# Mutating a minibinder against the multifunctional methyltransferase subunit TRM112-like protein

Target sequence, from Neognathae: MKLLTHNLLCSNVRGLRPGGGFPLRIQASDVCVRPVPFNAAFVARLVPRLRWAALLEAAESLGHPSELPPEPAPDYEGDETFLRRVHHVLLEVEVLEGFLQCPDSGRQFPISRGIPNMLLSEEEA

Starting binder sequence: DELDEKIYEIIIKLMEKAFELVEGSINDWKDVAKAIILFSGLILAFLEFAENFSEELIERLRDVYDDRVLKLFEIAVEILDEEDDN

A model of the two together, with the target as the first chain:
Amino acid sequence: MKLLTHNLLCSNVRGLRPGGGFPLRIQASDVCVRPVPFNAAFVARLVPRLRWAALLEAAESLGHPSELPPEPAPDYEGDETFLRRVHHVLLEVEVLEGFLQCPDSGRQFPISRGIPNMLLSEEEA
Amino acid sequence: DELDEKIYEIIIKLMEKAFELVEGSINDWKDVAKAIILFSGLILAFLEFAENFSEELIERLRDVYDDRVLKLFEIAVEILDEEDDN
């Protein structure tokens, strides 16, 4: 699972209050780094759509702390070094094995082979 | 083996069909999360079906999955740019 995906995922367990189930807590047992072709324009357009605080927290929990500033600079689009760091954290850091945990219900969703399973059982649906 | 390669080819065709359906449902940024959950569930079902695949075939399937997820984000960013032009 890439951190770009993590940044968008919320718990889908019933009974959560509006805005609940985010950010999912990462319990990684296997993390890797895999190269992804860099696209500066794509990354620059992602930045304003990201939940930035959740990204920083996730990156720190995976052993990639301090690669990103607390907030994007106003002129970040012209800063290739910044865009390459964002690209690396979002797209090249992967959780291969582990769990995502709902912060409100404690429900765990497994990650296997880099693929999150957020399918609910009949009891939860 | 030769059977596994044929099963892999069938799975790839089914993934392409499923992606076309999911891709067509993307109207905003929130739809990307739903699409990823559905597409991930489908791939996990295929991996259960193909439990005897070599690590090479599993890695090829993961590469296709990663590429398709990235495509969903690319599509969403393009749609959102069109909205910002209004």

Every structure here is predicted, and every binding outcome is inferred from those predictions rather than measured.

## Val69Trp, Val77Glu and Asp81Glu

All three mutations lie in binder helix 3. Val69 grazes target Thr5, while Val77 rests against target Arg45 and Asp81 forms a salt bridge with that arginine.

The candidate greatly underperforms the starting design in silico, so the start remains the current lead. The variant cannot be placed reliably on the target, leaving its contacts unknown. A bulky tryptophan or a charge replacing valine could disrupt the fit, but no single mutation can be blamed.

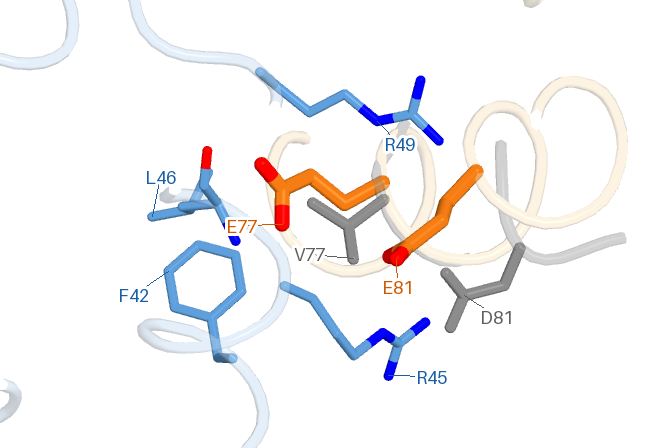
Val77Glu and Asp81Glu are overlaid on the starting pose, with old side chains gray, new ones orange, and target Phe42, Arg45, Leu46 and Arg49 blue. Only one of the repeated predictions is pictured each time, with dashes for its possible hydrogen bonds; the text follows the consensus of the predictions, so the two can differ.

## Phe73Trp

Binder Phe73, in helix 3, sits against a hydrophobic patch formed by target Leu4, Leu8 and Phe42.

Tryptophan here is predicted to be deleterious and is not kept. It reaches the same patch, but binder Val32, Ile36 and Asp66 lose contact with target Leu8, Thr5 and Lys2, respectively. The larger ring may wedge the neighboring surfaces apart.

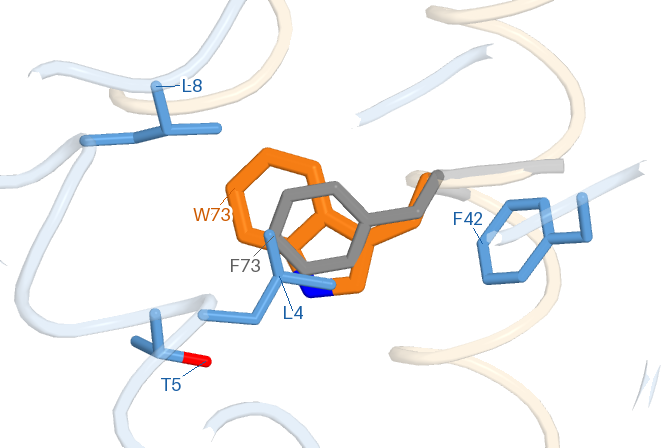
Phe73Trp is shown with target Leu4, Thr5, Leu8 and Phe42.

## Leu80Arg

Toward the end of helix 3, binder Leu80 leans on target Arg49.

The mutation is predicted to be neutral, and the current lead stands. Arg80 makes no lasting target contact. The leucine contact probably contributes little, and a flexible arginine may simply turn away from the target's positive charge.

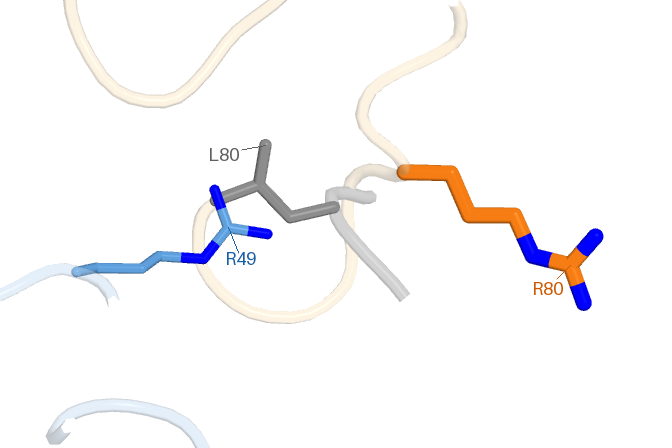
Leu80Arg appears beside target Arg49.

## Leu44Met, Arg62Gly and Leu80Val

Binder Leu44, in helix 2, touches target Ile115 and Asn117. In helix 3, Leu80 meets target Arg49, while Arg62 pairs with target Glu94, lies against target Arg113 and hydrogen-bonds to its backbone. Arg62 also sits near the like-charged target Arg34.

The modelled interaction stays about as strong, and nothing is carried forward. Met44 adds target Ser112, Val80 keeps target Arg49, and Gly62 has no steady partner. Binder Ser40 gains target Pro116 as binder Ile43 loses target Ile115. New packing and reduced repulsion may offset the losses.

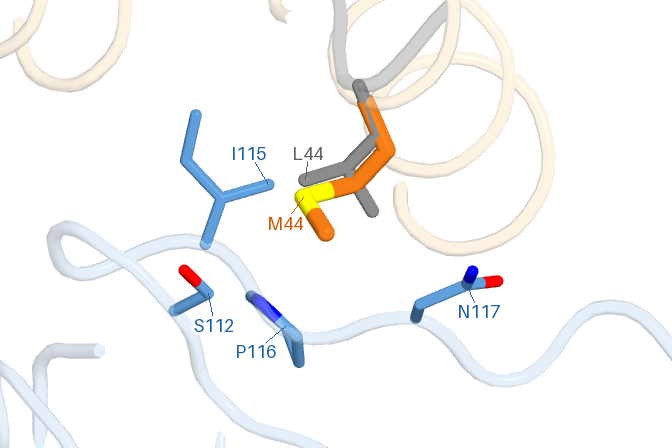
Leu44Met is drawn with target Ser112, Ile115, Pro116 and Asn117.

## Leu44Ile, Glu59Met and Phe73Ser

Binder Leu44 contacts target Ile115 and Asn117. In helix 3, Glu59 forms a salt bridge with target Arg34, and Phe73 covers target Leu4, Leu8 and Phe42.

This candidate roughly ties the current lead in silico and is set aside. Ile44 keeps the same partners, whereas Met59 and Ser73 only skim theirs. Helix 2 may compensate: binder Ile36 now meets target Leu8 and Leu9, and binder Trp29 hydrogen-bonds to the backbone of target Arg49.

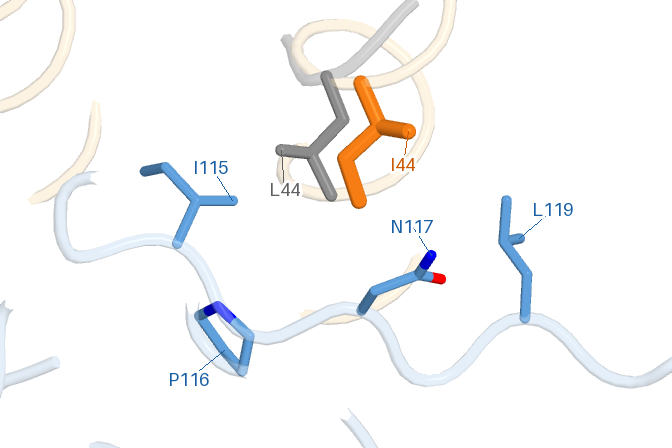
Leu44Ile is shown near target Ile115, Pro116, Asn117 and Leu119.

## Glu59Arg, Val77Lys and Glu78Asp

Along binder helix 3, Glu59 pairs with target Arg34, Val77 lies against target Arg45, and Glu78 brushes that same Arg45.

The result is a poorer predicted binder, so the current lead stays. Arg59 now faces target Arg34, and Lys77 contacts target Phe42 and Arg45. Binder Arg62 gains target Leu96 but loses its salt bridge and backbone hydrogen bond, while binder Leu70 trades target Phe42 for Lys2. Placing positive charges beside target arginines is a plausible cause, although the mutations are not separated.

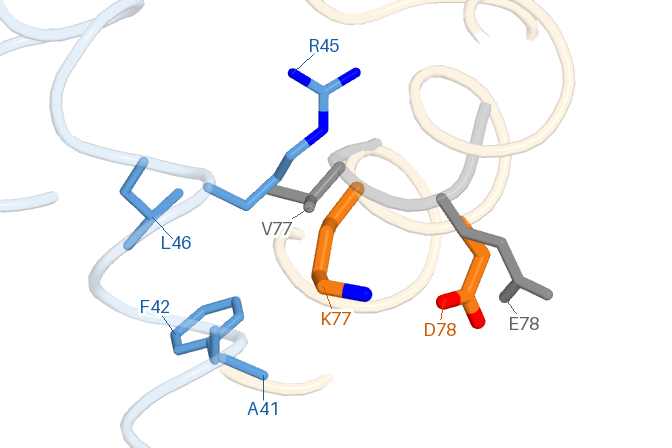
Val77Lys and Glu78Asp appear with target Ala41, Phe42, Arg45 and Leu46.

## Leu80Ala and Asp81Glu

These neighbors in binder helix 3 both face arginines: Leu80 touches target Arg49, and Asp81 forms a salt bridge with target Arg45.

The candidate outperforms the start in silico and becomes the current lead. Ala80 still meets target Arg49, and Glu81 both pairs with target Arg45 and lies along it. Elsewhere, binder Arg62 exchanges its backbone hydrogen bond for contact with target Leu96, and binder Phe73 loses target Phe42. Glutamate's extra methylene may improve reach, though alanine could contribute too. The first candidate also carries Asp81Glu, so its poor showing probably involves its other mutations.

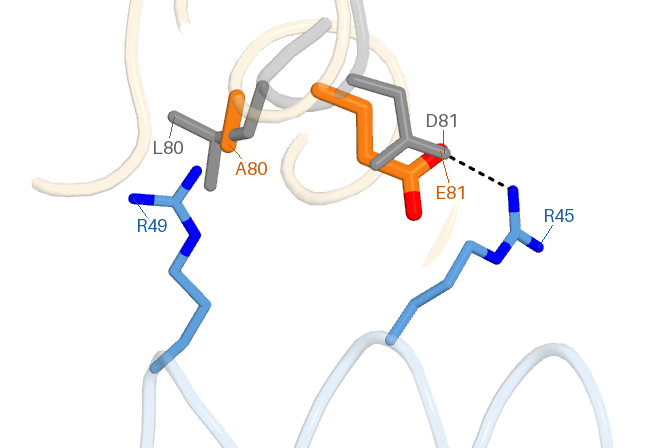
Asp81Glu and Leu80Ala are drawn with target Arg45 and Arg49.

## Asp63Ala

Binder Asp63, in helix 3, makes a salt bridge with target Arg34.

Alanine is expected neither to help nor to hurt, and is not adopted. The bridge disappears, and binder Arg62 leaves target Leu96 to regain the backbone of target Arg113. Salt bridges compete with hydration, which may explain why this one seems dispensable.

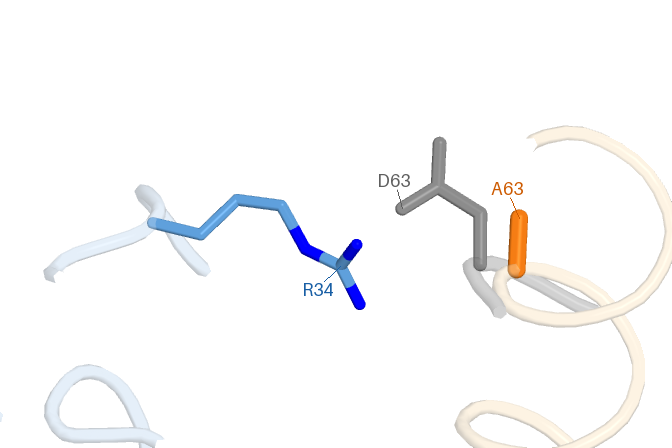
Asp63Ala is shown beside target Arg34.

## Tyr65Phe

Binder Tyr65, in helix 3, rests on target Ile115. This mutation removes only its hydroxyl group.

The modelled interaction gets much weaker, and the current lead keeps tyrosine. Phe65 has no persistent target contact. Binder Asp66 loses its salt bridge to target Arg34, binder Leu70 loses target Phe42, and binder Phe73 trades target Thr5 for Phe42. The hydroxyl may help position the helix, but it shows no hydrogen bond to the target, so the contacts do not fully explain the large effect.

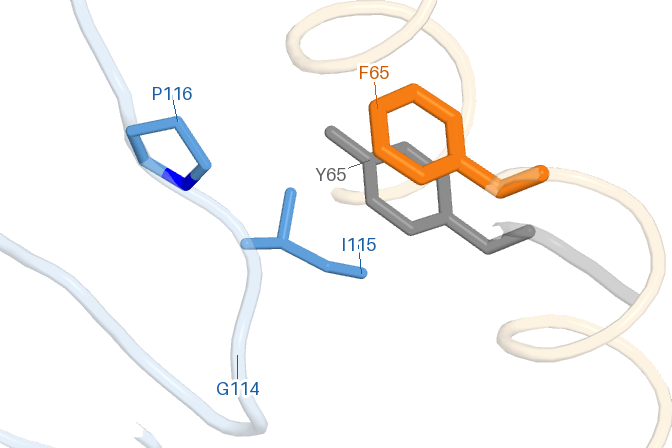
Tyr65Phe appears with target Gly114, Ile115 and Pro116.

## Val32Leu

In helix 2, binder Val32 touches target Leu8.

Leucine is predicted to be beneficial, and this candidate becomes the current lead. Leu32 keeps the same partner, while binder Trp29 loses target Leu46 and binder Ile36 loosens from target Thr5. The contacts alone do not explain the gain. Leucine may fill the space better, and it generally suits a helix better than beta-branched valine.

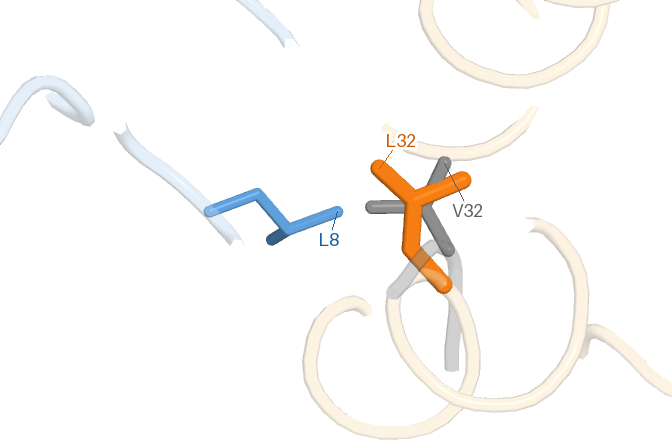
Val32Leu is drawn next to target Leu8.

## Asp66Asn, Val77Ile and Glu78Asp

In helix 3 of the current lead, Asp66 touches target Lys2 and sits near the like-charged target Glu94. Binder Val77 contacts target Arg45, with which binder Glu78 forms a salt bridge.

The modelled interaction gets stronger, and all three mutations enter the current lead. Asn66 keeps target Lys2 and hydrogen-bonds to Glu94, Ile77 spans target Phe42, Arg45 and Leu46, and Asp78 preserves the salt bridge. Binder Glu59 also regains its pairing with target Arg34. Relief of repulsion and broader hydrophobic packing are both plausible reasons, but their shares are unknown.

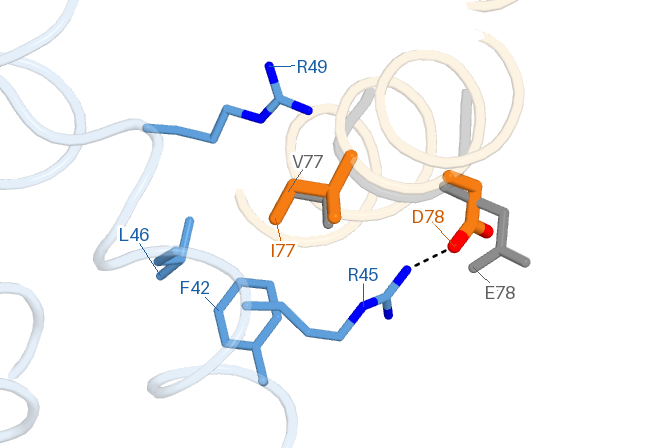
Val77Ile and Glu78Asp are shown with target Phe42, Arg45, Leu46 and Arg49.

## Ile36Thr and Glu81Asn

Binder Ile36, in helix 2, lightly contacts target Thr5 and Leu8. Binder Glu81 lies along target Arg45 and pairs with its charge.

Together the mutations are expected to hurt badly, and neither is kept. Thr36 settles against target Leu8, while Asn81 leaves target Arg45 and hydrogen-bonds to Arg49. Losing the salt bridge may be costly, as may placing a hydroxyl beside a hydrophobic patch.

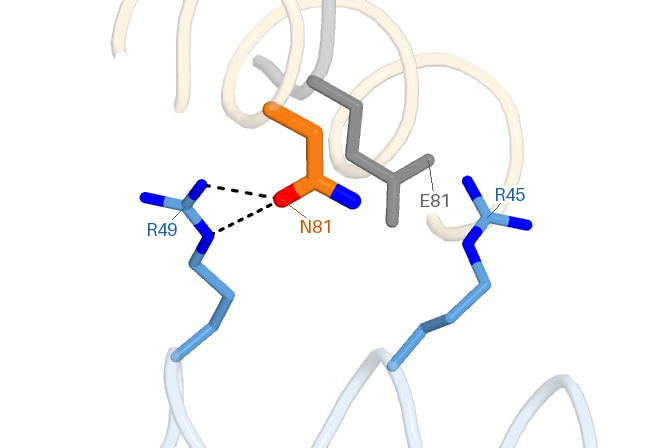
Glu81Asn appears with target Arg45 and Arg49.

## Ile43Leu and Phe73Tyr

Binder Ile43, in helix 2, meets target Ile115, and binder Phe73 sits on target Leu4 and Leu8.

This candidate underperforms the current lead in silico and is dropped. Leu43 retains its partner. Tyr73 keeps both leucines, adds target Phe42 and Leu46, and hydrogen-bonds to the backbone of target Leu4. More contacts need not mean a better fit: burying a hydroxyl has a cost, and the tryptophan result also suggests limited room. Leu43 could share the blame.

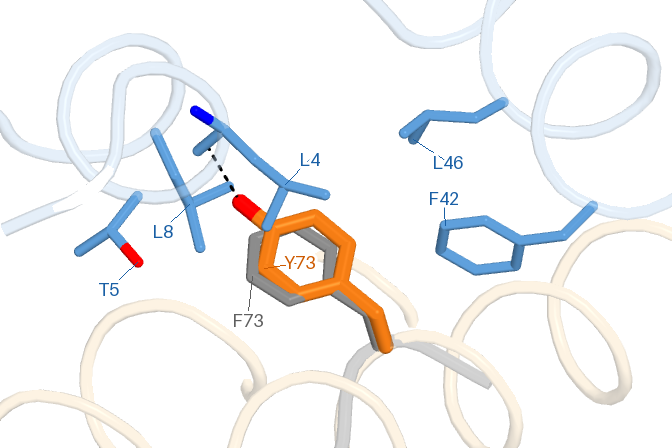
Phe73Tyr is drawn among target Leu4, Thr5, Leu8, Phe42 and Leu46.

## Ala33Asn

Binder Ala33, in helix 2, presents its methyl group to target Leu8.

Predicted binding is essentially unchanged, so the current lead stands. Asn33 instead hydrogen-bonds to the backbone of target Cys10, and binder Ile36 closes onto target Leu8. These gains may just balance the lost alanine contact and the cost of stripping water from an amide.

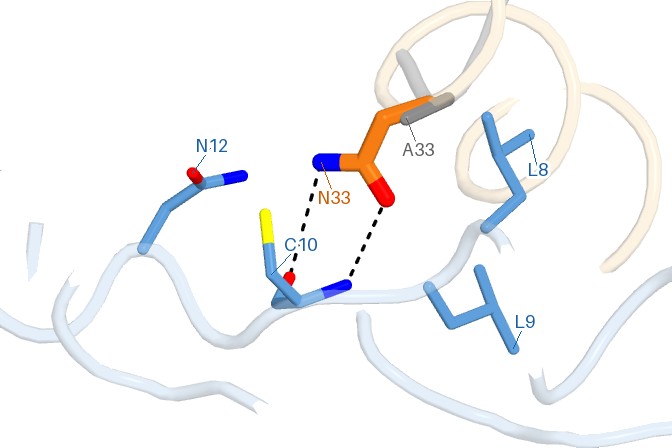
Ala33Asn is shown with target Leu8, Leu9, Cys10 and Asn12.

## Ala33Asn and Phe53Leu

The mutation of binder Ala33, which touches target Leu8, now accompanies one at Phe53, a binder loop residue without a stable target contact.

The pair is predicted to be neutral and is not retained. Asn33 again bonds to the backbone of target Cys10, Leu53 finds no steady partner, and binder Ile37 adds target Leu119. Compared with Ala33Asn alone, the loop mutation seems to matter little.

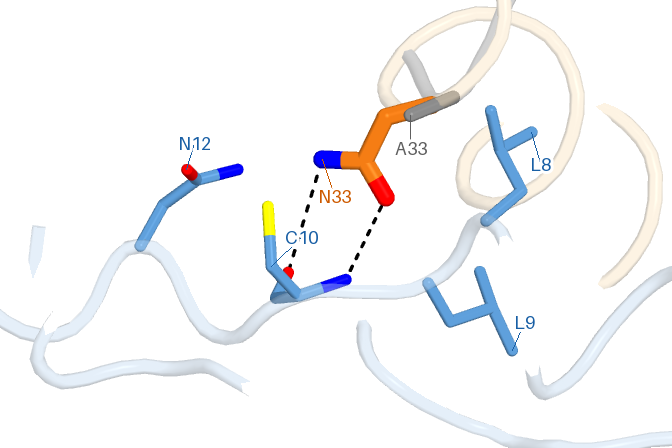
Ala33Asn in this candidate appears beside target Leu8, Leu9, Cys10 and Asn12.

## Glu59Gln and Ala80Val

In helix 3, binder Glu59 lies against target Arg34 and forms a salt bridge with it. Binder Ala80 only grazes target Arg49 in the current lead.

The candidate is a comparable predicted binder and does not replace the current lead. Gln59 keeps the packing without the salt bridge, and Val80 meets target Arg49 more fully. Binder Arg62 gains target Arg113 and no longer sits close to target Arg34. Small gains and losses probably cancel.

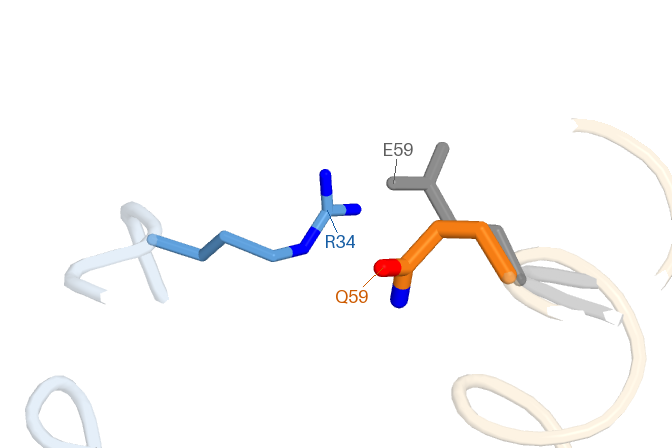
Glu59Gln is drawn with target Arg34.

## The final design

The best design overall carries Val32Leu, Asp66Asn, Val77Ile, Glu78Asp, Leu80Ala and Asp81Glu. It is a far better predicted binder than the start, and its interface is modelled with confidence.

Final binder sequence: DELDEKIYEIIIKLMEKAFELVEGSINDWKDLAKAIILFSGLILAFLEFAENFSEELIERLRDVYNDRVLKLFEIAIDIAEEEDDN

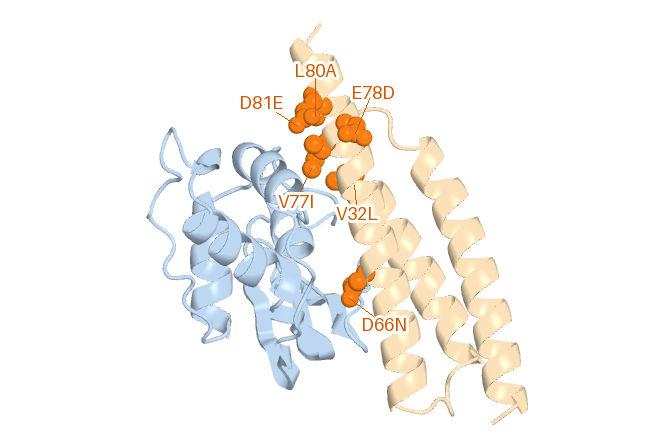
The whole final complex shows the target in pale blue and the binder in pale orange, with side chains that differ from the start as orange spheres.

## What this target wants from a binder

The predictions favor hydrophobic coverage of the target around Leu4, Leu8, Phe42 and Leu46, supplied by binder Trp29, Leu32, Ala33, Leu70, Phe73 and Ile77. Of the retained mutations, only Val32Leu shows its predicted benefit in isolation. Binder Ile37 covers target Leu9 and Met118, while binder Ile43, Leu44 and Tyr65 gather around target Ile115, with tyrosine strongly preferred over phenylalanine at position 65.

Among polar groups, the favored design places acidic Asp78, Glu81 and Asp84 opposite target Arg45 and Arg49, and a neutral amide at position 66 beside target Glu94. Salt bridges from binder positions 59 and 63 appear individually dispensable, and positions 33, 44 and 80 tolerate the alternatives tried.

The predictions argue against rings larger than phenylalanine at binder position 73. With less certainty, because these mutations come in combinations, they also disfavor either charge at 77, a positive charge at 59, tryptophan at 69, threonine at 36 and loss of the acid at 81.